Side-chain swaps in a nanobody modelled against a sulfur carrier protein

The target is the molybdopterin synthase sulfur carrier subunit from Ruficoccus amylovorans.

Target sequence: MKQIKILYFGQLRQARGLAEETVNTPAETLAELFTLQSASHGLTLASRHLKMARNDEFCPPAEALCDGDTVAFLPPVCGG

Starting nanobody, numbered sequentially along the chain: QVQLQESGGGLVQAGGSLRLSCAASERNPSINFMGWFRQGPGKEREFAAAIRLKSGSTYYADSVKGRFTISRDNDKNTVYLQMNSLKPDDTAVYYCAALSVDYNYDGDEVYFDVYWGQGTQVTVSS

Folding the sequences together gives this model.
């Protein structure tokens, strides 16, 4: 299990009801972390173009997590 | 589309044991985890246990660690949850879940999906 700080933006912030939280997670990548959080809290997106950042740097969803990381989930701006 | 079939729920006295099974309808290489979530009366759904299909690594919520054991049979696309030393607080509907990550043809989109079973009731009487 890793301890990760998660920042939620846009519609994800509204869906989760929090701007940030710290979790202990079995996820090994940012994509897995998002999937687990979606399962736990019913998070849904109108678009699958979710940008992800690890420690303030944009990264692919497959980027590995390290214990103590800060992760941001940034849904697309309005375009729909 | 992956379908999950759960079995093994029921009524048991405190201190007893149950074993849940969850069979996936097909092998799906995009599925990273299979596991169990549970929802007790008037409570939010919570993570209980998961197994990473590629490595076999197992993960448990603190509330079940040491009492529950998740395992898999990759040949049968099936995961099991052995629940020992059951307590009344373990009373819940237990949902099997499969968590997947997939990419579109061009690789510029990532698809995140959770597949759910229908749930199986576990009731632990005092």
């Amino acid at each position: 299990m890793k301890q990760i700080k998660i920042l939620y933006f846009g519609q994800l912030r509204q869906a989760r009801g929090l701007a940030e939280e710290t979790v202990n997670t079995p996820a090994e990548t940012l994509a897995e972390l998002f999937t687990l959080q979606s399962a736990s809290h019913g998070l849904t997106l109108a678009s699958r173009h979710l940008k992800m950042a690890r420690n303030d740097e944009f990264c692919p969803p497959a980027e590995a997590l390290c214990d103590g990381d800060t992760v941001a989930f940034l849904p697309p701006v309005c375009g729909g | 589309q992956v379908q999950l079939q759960e079995s093994g729920g029921g009524l048991v006295q405190a201190g007893g044991s149950l074993r849940l099974s969850c069979a996936a309808s097909e092998r799906n290489p995009s599925i990273n985890f299979m596991g169990w979530f549970r929802q007790g009366p008037g409570k939010e759904r919570e993570f209980a246990a998961a197994i990473r299909l590629k490595s076999g690594s197992t993960y448990y919520a603190d509330s079940v660690k040491g009492r529950f054991t998740i395992s898999r049979d990759n040949d049968k696309n099936t995961v099991y949850l052995q629940m020992n030393s059951l307590k009344p607080d373990d009373t819940a509907v237990y949902y099997c879940a499969a968590l997947s990550v997939d990419y579109n043809y061009d690789g510029d989109e990532v698809y995140f999906d959770v597949y759910w079973g229908q749930g199986t009731q576990v009731t632990v009487s005092s």

All structures here are computed models, and every binding outcome is a prediction drawn from them, not a measurement.

Step 1 applies F33M + Y111R to the starting design, and predicted affinity seems about the same. In CDR1, Phe33 rests against target Pro26 and Glu32, which methionine only grazes. In CDR3, Tyr111 lies against target Arg48, whereas arginine finds no stable partner, and binder Glu109 loses its hydrogen bond and packing with target His49. These contacts appear dispensable here, and the starting sequence remains the working design.

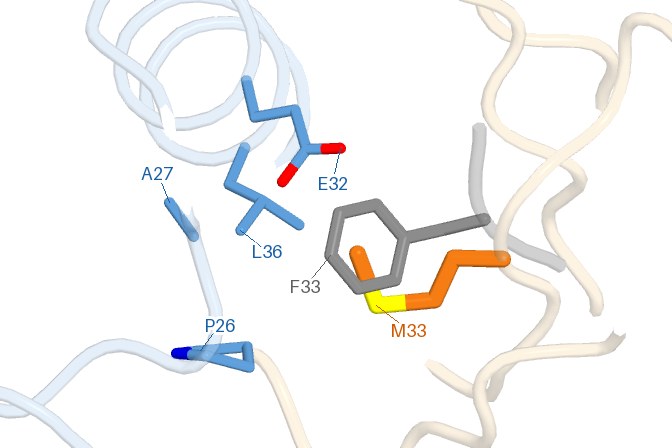
F33M near target Pro26, Ala27, Glu32 and Leu36, with the old side chain in gray, the new one in orange and target residues in blue. The close-ups each come from a single predicted structure, whose polar contacts are dashed; the description keeps to bonds found in a majority of the models.

Step 2, E109S + V110F in CDR3, appears to help predicted binding. Ser109 gives up the glutamate's hydrogen bond to target His49 and only brushes Arg48 and Pro61. Val110 reaches just target Pro61, but phenylalanine also meets Ala31, Phe34 and Met52, while binder Phe112 gains contact with target Ser38. A large ring covering this nonpolar patch is a plausible source of the gain, although neither swap is tested alone. Both enter the working design.

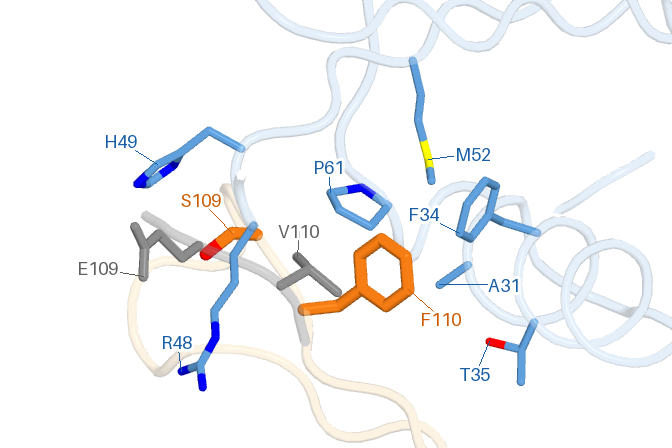
E109S + V110F with target Ala31, Phe34, Arg48, His49, Met52 and Pro61.

In step 3, V114I in CDR3 seems favorable to modelled binding. Valine contacts target Ala39, and isoleucine, one carbon larger, extends to Ser38 on the same helix. Binder Ser109 also settles against target Arg48. The added carbon probably fills spare room along the helix while preserving the branched, nonpolar character of the position. Ile114 is carried forward.

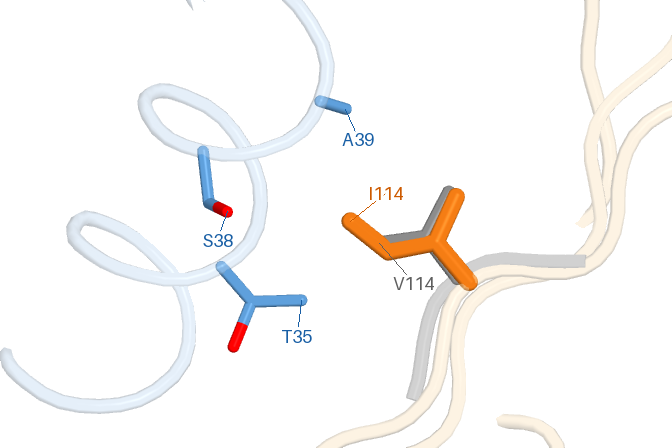
V114I beside target Thr35, Ser38 and Ala39.

Step 4 introduces D102R + Y111D, both in CDR3, and with them affinity is expected to rise. Position 102 has no lasting target contact as either residue. Tyr111, which by now hydrogen-bonds to target Arg48, gives way to an aspartate that merely skims Ser47. Binder Val101 gains packing against target Ala31, so the loop may sit better, but the swapped residues' own contacts do not explain the result. Both swaps join the working design.

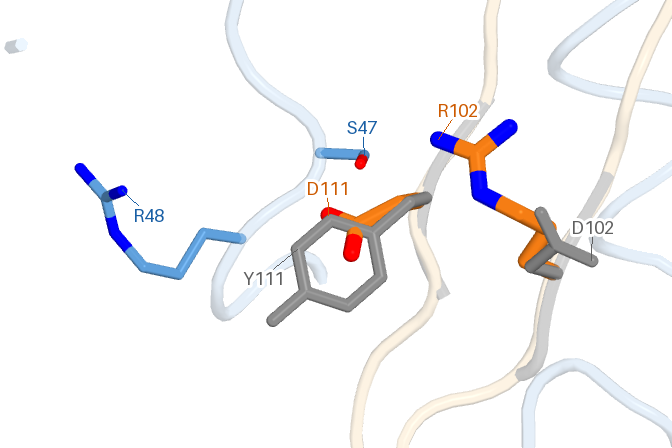
D102R + Y111D, shown with target Ser47 and Arg48.

Step 5 makes D113A in CDR3, and predicted affinity is seemingly lower than that of the working design. Asp113 has no steady partner on the target, and alanine comes only into faint contact with target Thr35. Binder Val101, however, loses its packing on target Ala31. The aspartate may therefore support the shape of the loop, and it is retained.

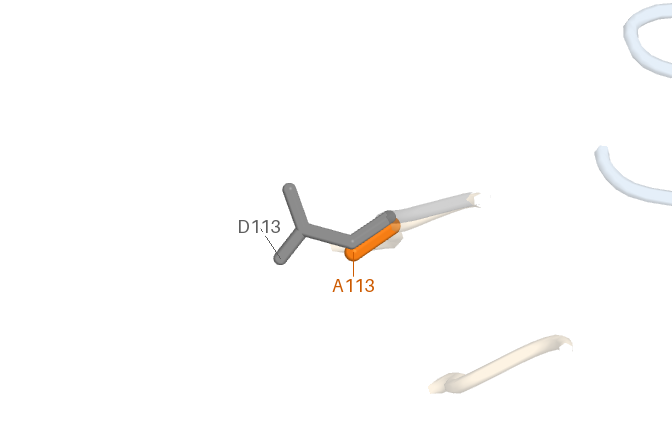
D113A, with no target residue close enough to be drawn.

Step 6 combines L53Q in CDR2 with F112P in CDR3, which seems to hurt predicted binding. Neither leucine nor glutamine at 53 engages the target consistently. Phe112 spans target Phe34, Thr35, Ser38 and Ser47, but proline keeps only Thr35 and Ser47. Its shorter reach and constrained backbone make proline the likelier cause, and the pair is discarded.

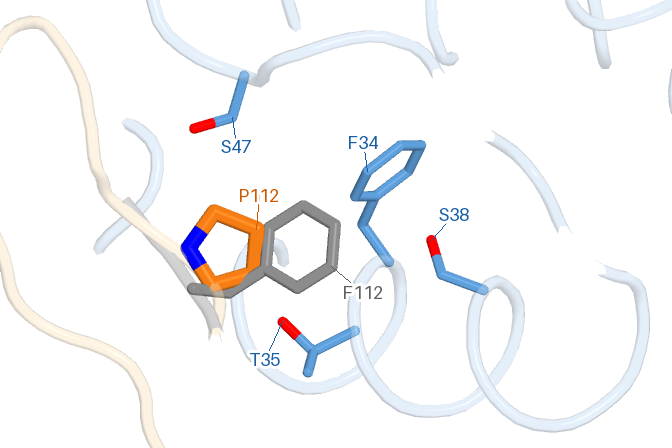
F112P with target Phe34, Thr35, Ser38 and Ser47.

In step 7, the CDR3 pair L99I + F110Y appears unfavorable to computed binding. Leu99 packs against target Thr35 and Leu36, which isoleucine, branching nearer the backbone, hardly reaches. Tyr110 preserves most of the phenylalanine's contacts, including a backbone hydrogen bond to target Ser47, but loses target Phe34. Binder framework residue Phe47 also leaves target Pro26. Either swap could be loosening the nonpolar fit, and neither is kept.

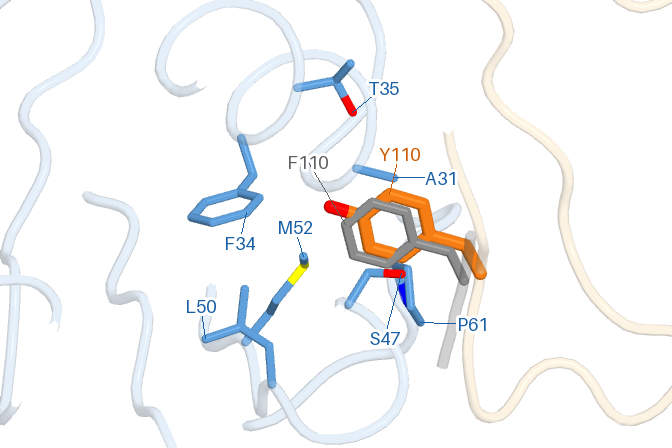
F110Y among target Ala31, Phe34, Ser47, Met52 and Pro61.

Step 8 tests R52S + D108N, and should the binder carry both, its affinity is predicted to fall. Arg52 in CDR2 forms salt bridges with target Glu28 and Glu32, and the short, uncharged serine reaches neither. Position 108 in CDR3 only grazes target Pro61 before and after. Binder Tyr59 picks up a hydrogen bond to target Glu28, while binder Val101 slips off target Ala31. Loss of the charge pairing probably dominates, and the working design stands.

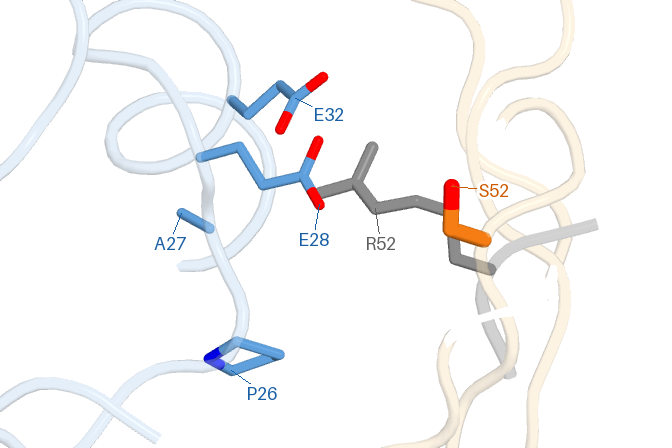
R52S near target Pro26, Ala27, Glu28 and Glu32.

Step 9 places G107N + F112Y in CDR3, and modelled affinity is seemingly unchanged. Asn107 loses the glycine's light touch on target Pro60 and Pro61. Tyr112 holds target Phe34 and Thr35 but not Ser38 or Ser47. Elsewhere, binder Tyr105 and Asp108 gain contact with target Ala62 and Pro60, respectively, perhaps offsetting these losses. The swaps are not adopted.

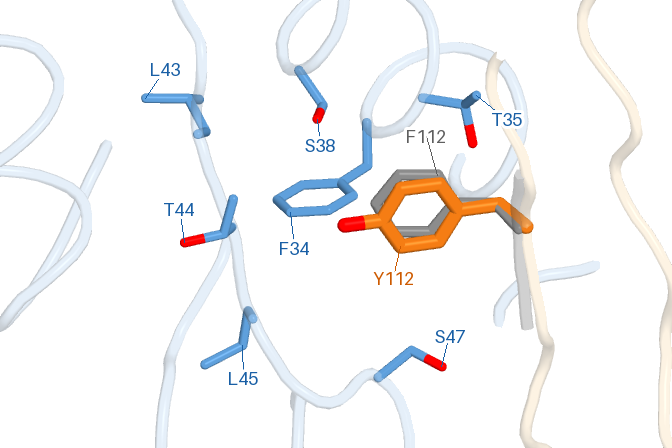
F112Y with target Phe34, Thr35, Ser38 and Ser47.

Step 10, V101Y + F110E in CDR3, appears to hurt predicted binding severely. Val101 normally fits against target Ala31, Glu32 and Thr35, and Phe110 covers the adjacent nonpolar patch. The variant cannot be placed on the target with confidence, so its contacts are unknown. Tyrosine may crowd the helix, and glutamate would put a charge on a surface suited to a hydrophobic ring, but the two effects cannot be separated. Both swaps are dropped.

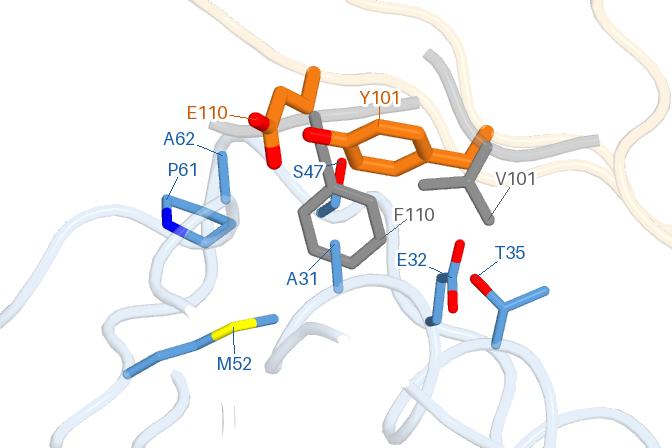
V101Y + F110E with target Ala31, Glu32, Thr35, Ser47, Met52 and Pro61.

In step 11, D108S seems inconsequential for predicted binding. Aspartate brushes target Pro61, and serine brushes both Pro60 and Pro61, while binder Tyr103 loses its packing on target Pro61. This peripheral CDR3 position apparently has little need of a negative charge. The working design keeps Asp108.

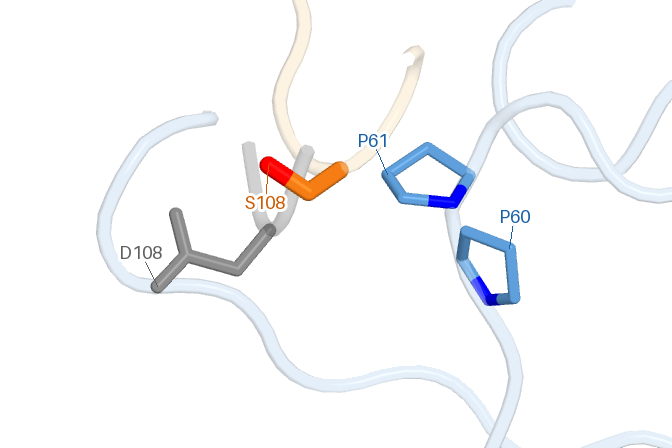
D108S beside target Pro60 and Pro61.

Step 12 makes L99F, with which affinity is expected to hold steady. Phenylalanine retains the leucine's contacts with target Thr35 and Leu36 and adds Ala39, and binder Phe33 gains target Leu36. The site evidently has room for a ring, but the extra contacts bring no clear benefit, so Leu99 stays.

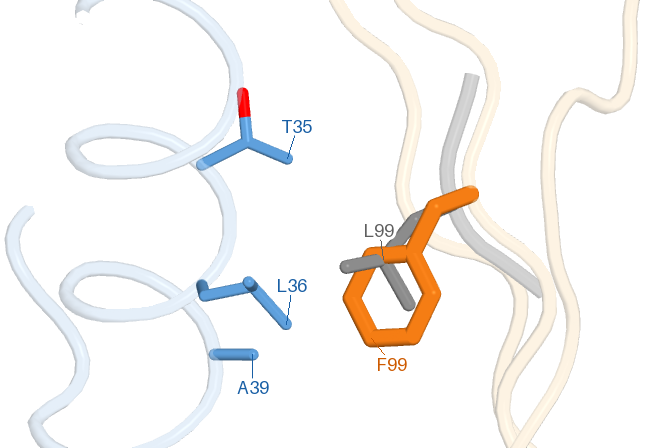
L99F against target Thr35, Leu36 and Ala39.

Step 13 pairs D108N with F112M, and computed affinity seems level with that of the working design. Asn108, like aspartate, scarcely meets target Pro61. Met112 retains target Phe34, Thr35 and Ser38, losing only Ser47, which suggests that a long nonpolar side chain can stand in for the ring. The tolerance of Asn108 here also points to R52S as the cause of the loss in step 8. Neither swap is carried forward.

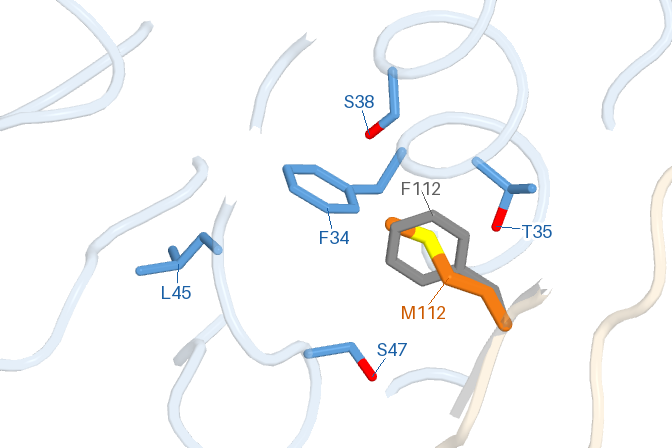
F112M with target Phe34, Thr35, Ser38 and Ser47.

Step 14 tries F112P alone, and it appears to weaken modelled binding. As in step 6, proline keeps target Thr35 and Ser47 but loses Phe34 and Ser38, so a decline does not require L53Q. Phenylalanine, tyrosine and methionine all reach target Phe34, suggesting that this contact matters, although proline may also distort the loop. Phe112 remains.

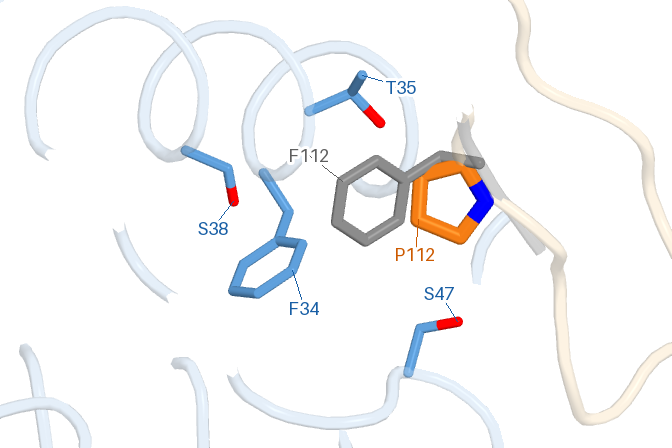
F112P near target Phe34, Thr35, Ser38 and Ser47.

In step 15, F33T + F112Y seems unfavorable to predicted binding. Threonine does not maintain the contacts of Phe33 with target Pro26 and Glu32. Tyr112 again holds only target Phe34 and Thr35, and binder Leu99 loses target Thr35. Because Tyr112 is tolerated in step 9, the small, polar Thr33 is the stronger suspect, though the accompanying swaps differ. The pair is set aside.

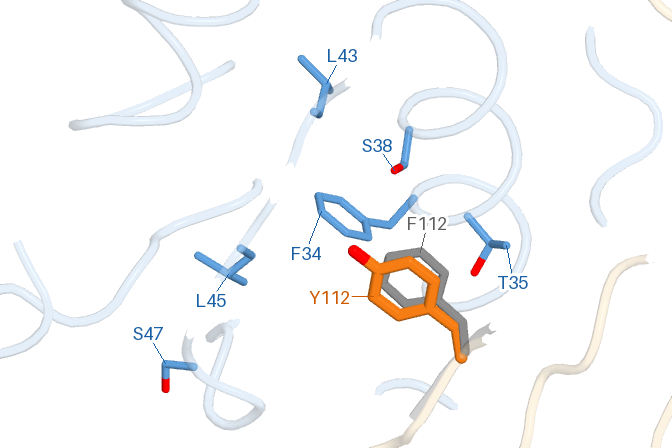
F112Y alongside target Phe34, Thr35, Ser38 and Ser47.

Step 16 introduces Y59R + F110Y, and affinity is predicted to fall. In CDR2, Arg59 keeps the tyrosine's packing on target Met1 and Pro26 and adds a hydrogen bond to the backbone of Asn24. Tyr110 adds one to the backbone of target Ala31 but again loses Phe34. Binder Phe33 and Tyr103 gain contacts, while binder Phe47, Ile114 and Trp116 lose target Pro26, Thr35 and Ala39, respectively. The new hydrogen bonds apparently fail to repay the lost packing. Tyr110 is suspect, as in step 7, but is never isolated, and neither swap is kept.

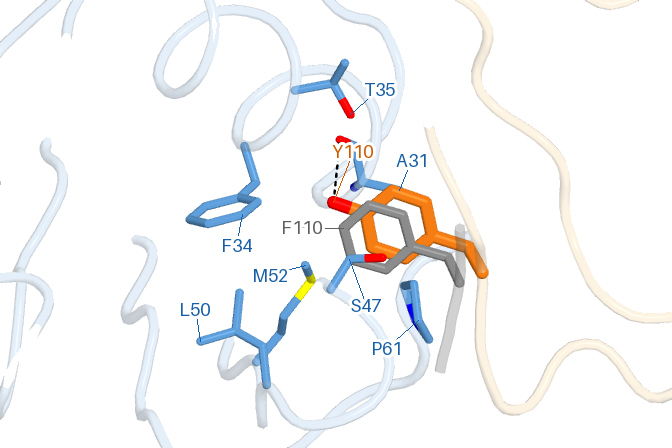
F110Y with target Ala31, Phe34, Ser47, Met52 and Pro61.

Step 17 makes F33M alone, and predicted affinity is seemingly the same. Methionine has no steady hold on target Pro26 or Glu32, so the ring's contacts with them appear to count for little. Any cost of threonine in step 15 may instead reflect lost nonpolar bulk within the binder. The working design is unchanged.

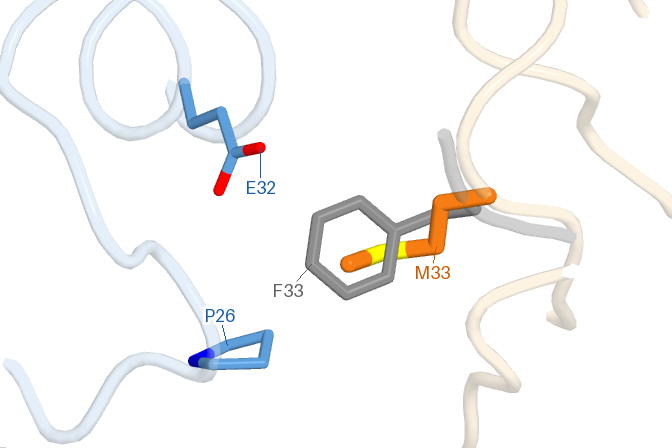
F33M near target Pro26 and Glu32.

The best design overall is the one reached in step 4, carrying D102R + E109S + V110F + Y111D + V114I. It is predicted to bind far better than the start, with a confidently modelled interface.

Final sequence: QVQLQESGGGLVQAGGSLRLSCAASERNPSINFMGWFRQGPGKEREFAAAIRLKSGSTYYADSVKGRFTISRDNDKNTVYLQMNSLKPDDTAVYYCAALSVRYNYDGDSFDFDIYWGQGTQVTVSS

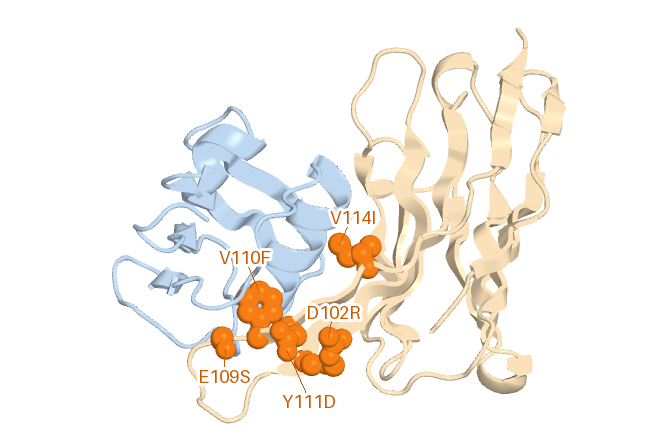
The final complex, with the target in pale blue, the binder in pale orange and side chains that differ from the start as orange spheres.

The predictions favor a binder whose CDR3 lays nonpolar side chains along the target helix from Ala31 to Ala39. Position 110 is best served by phenylalanine, covering target Ala31, Phe34, Met52 and Pro61. Position 112 needs enough reach to meet target Phe34, which phenylalanine, tyrosine and methionine all provide. Isoleucine is preferred over valine at 114, leucine or phenylalanine suits 99, and the compact Val101 fits against the helix. Outside CDR3, the models favor a positive charge at 52 facing target Glu28 and Glu32, and a bulky nonpolar residue at 33. Binder Phe47 and Tyr59 cover target Met1 and Pro26, Phe37 and Trp116 meet target Ala39, and Glu44 pairs with target Arg16. Asp113 is worth preserving despite its lack of steady contact, whereas position 108 tolerates other small polar residues.

The models disfavor proline at 112, alanine at 113 and, most strongly, tyrosine at 101 together with glutamate at 110. Ser52, Thr33, Ile99, Arg59 and Tyr110 in the binder also call for caution, although each appears only in paired swaps. Added hydrogen bonds are not expected to help when they come at the expense of nonpolar packing.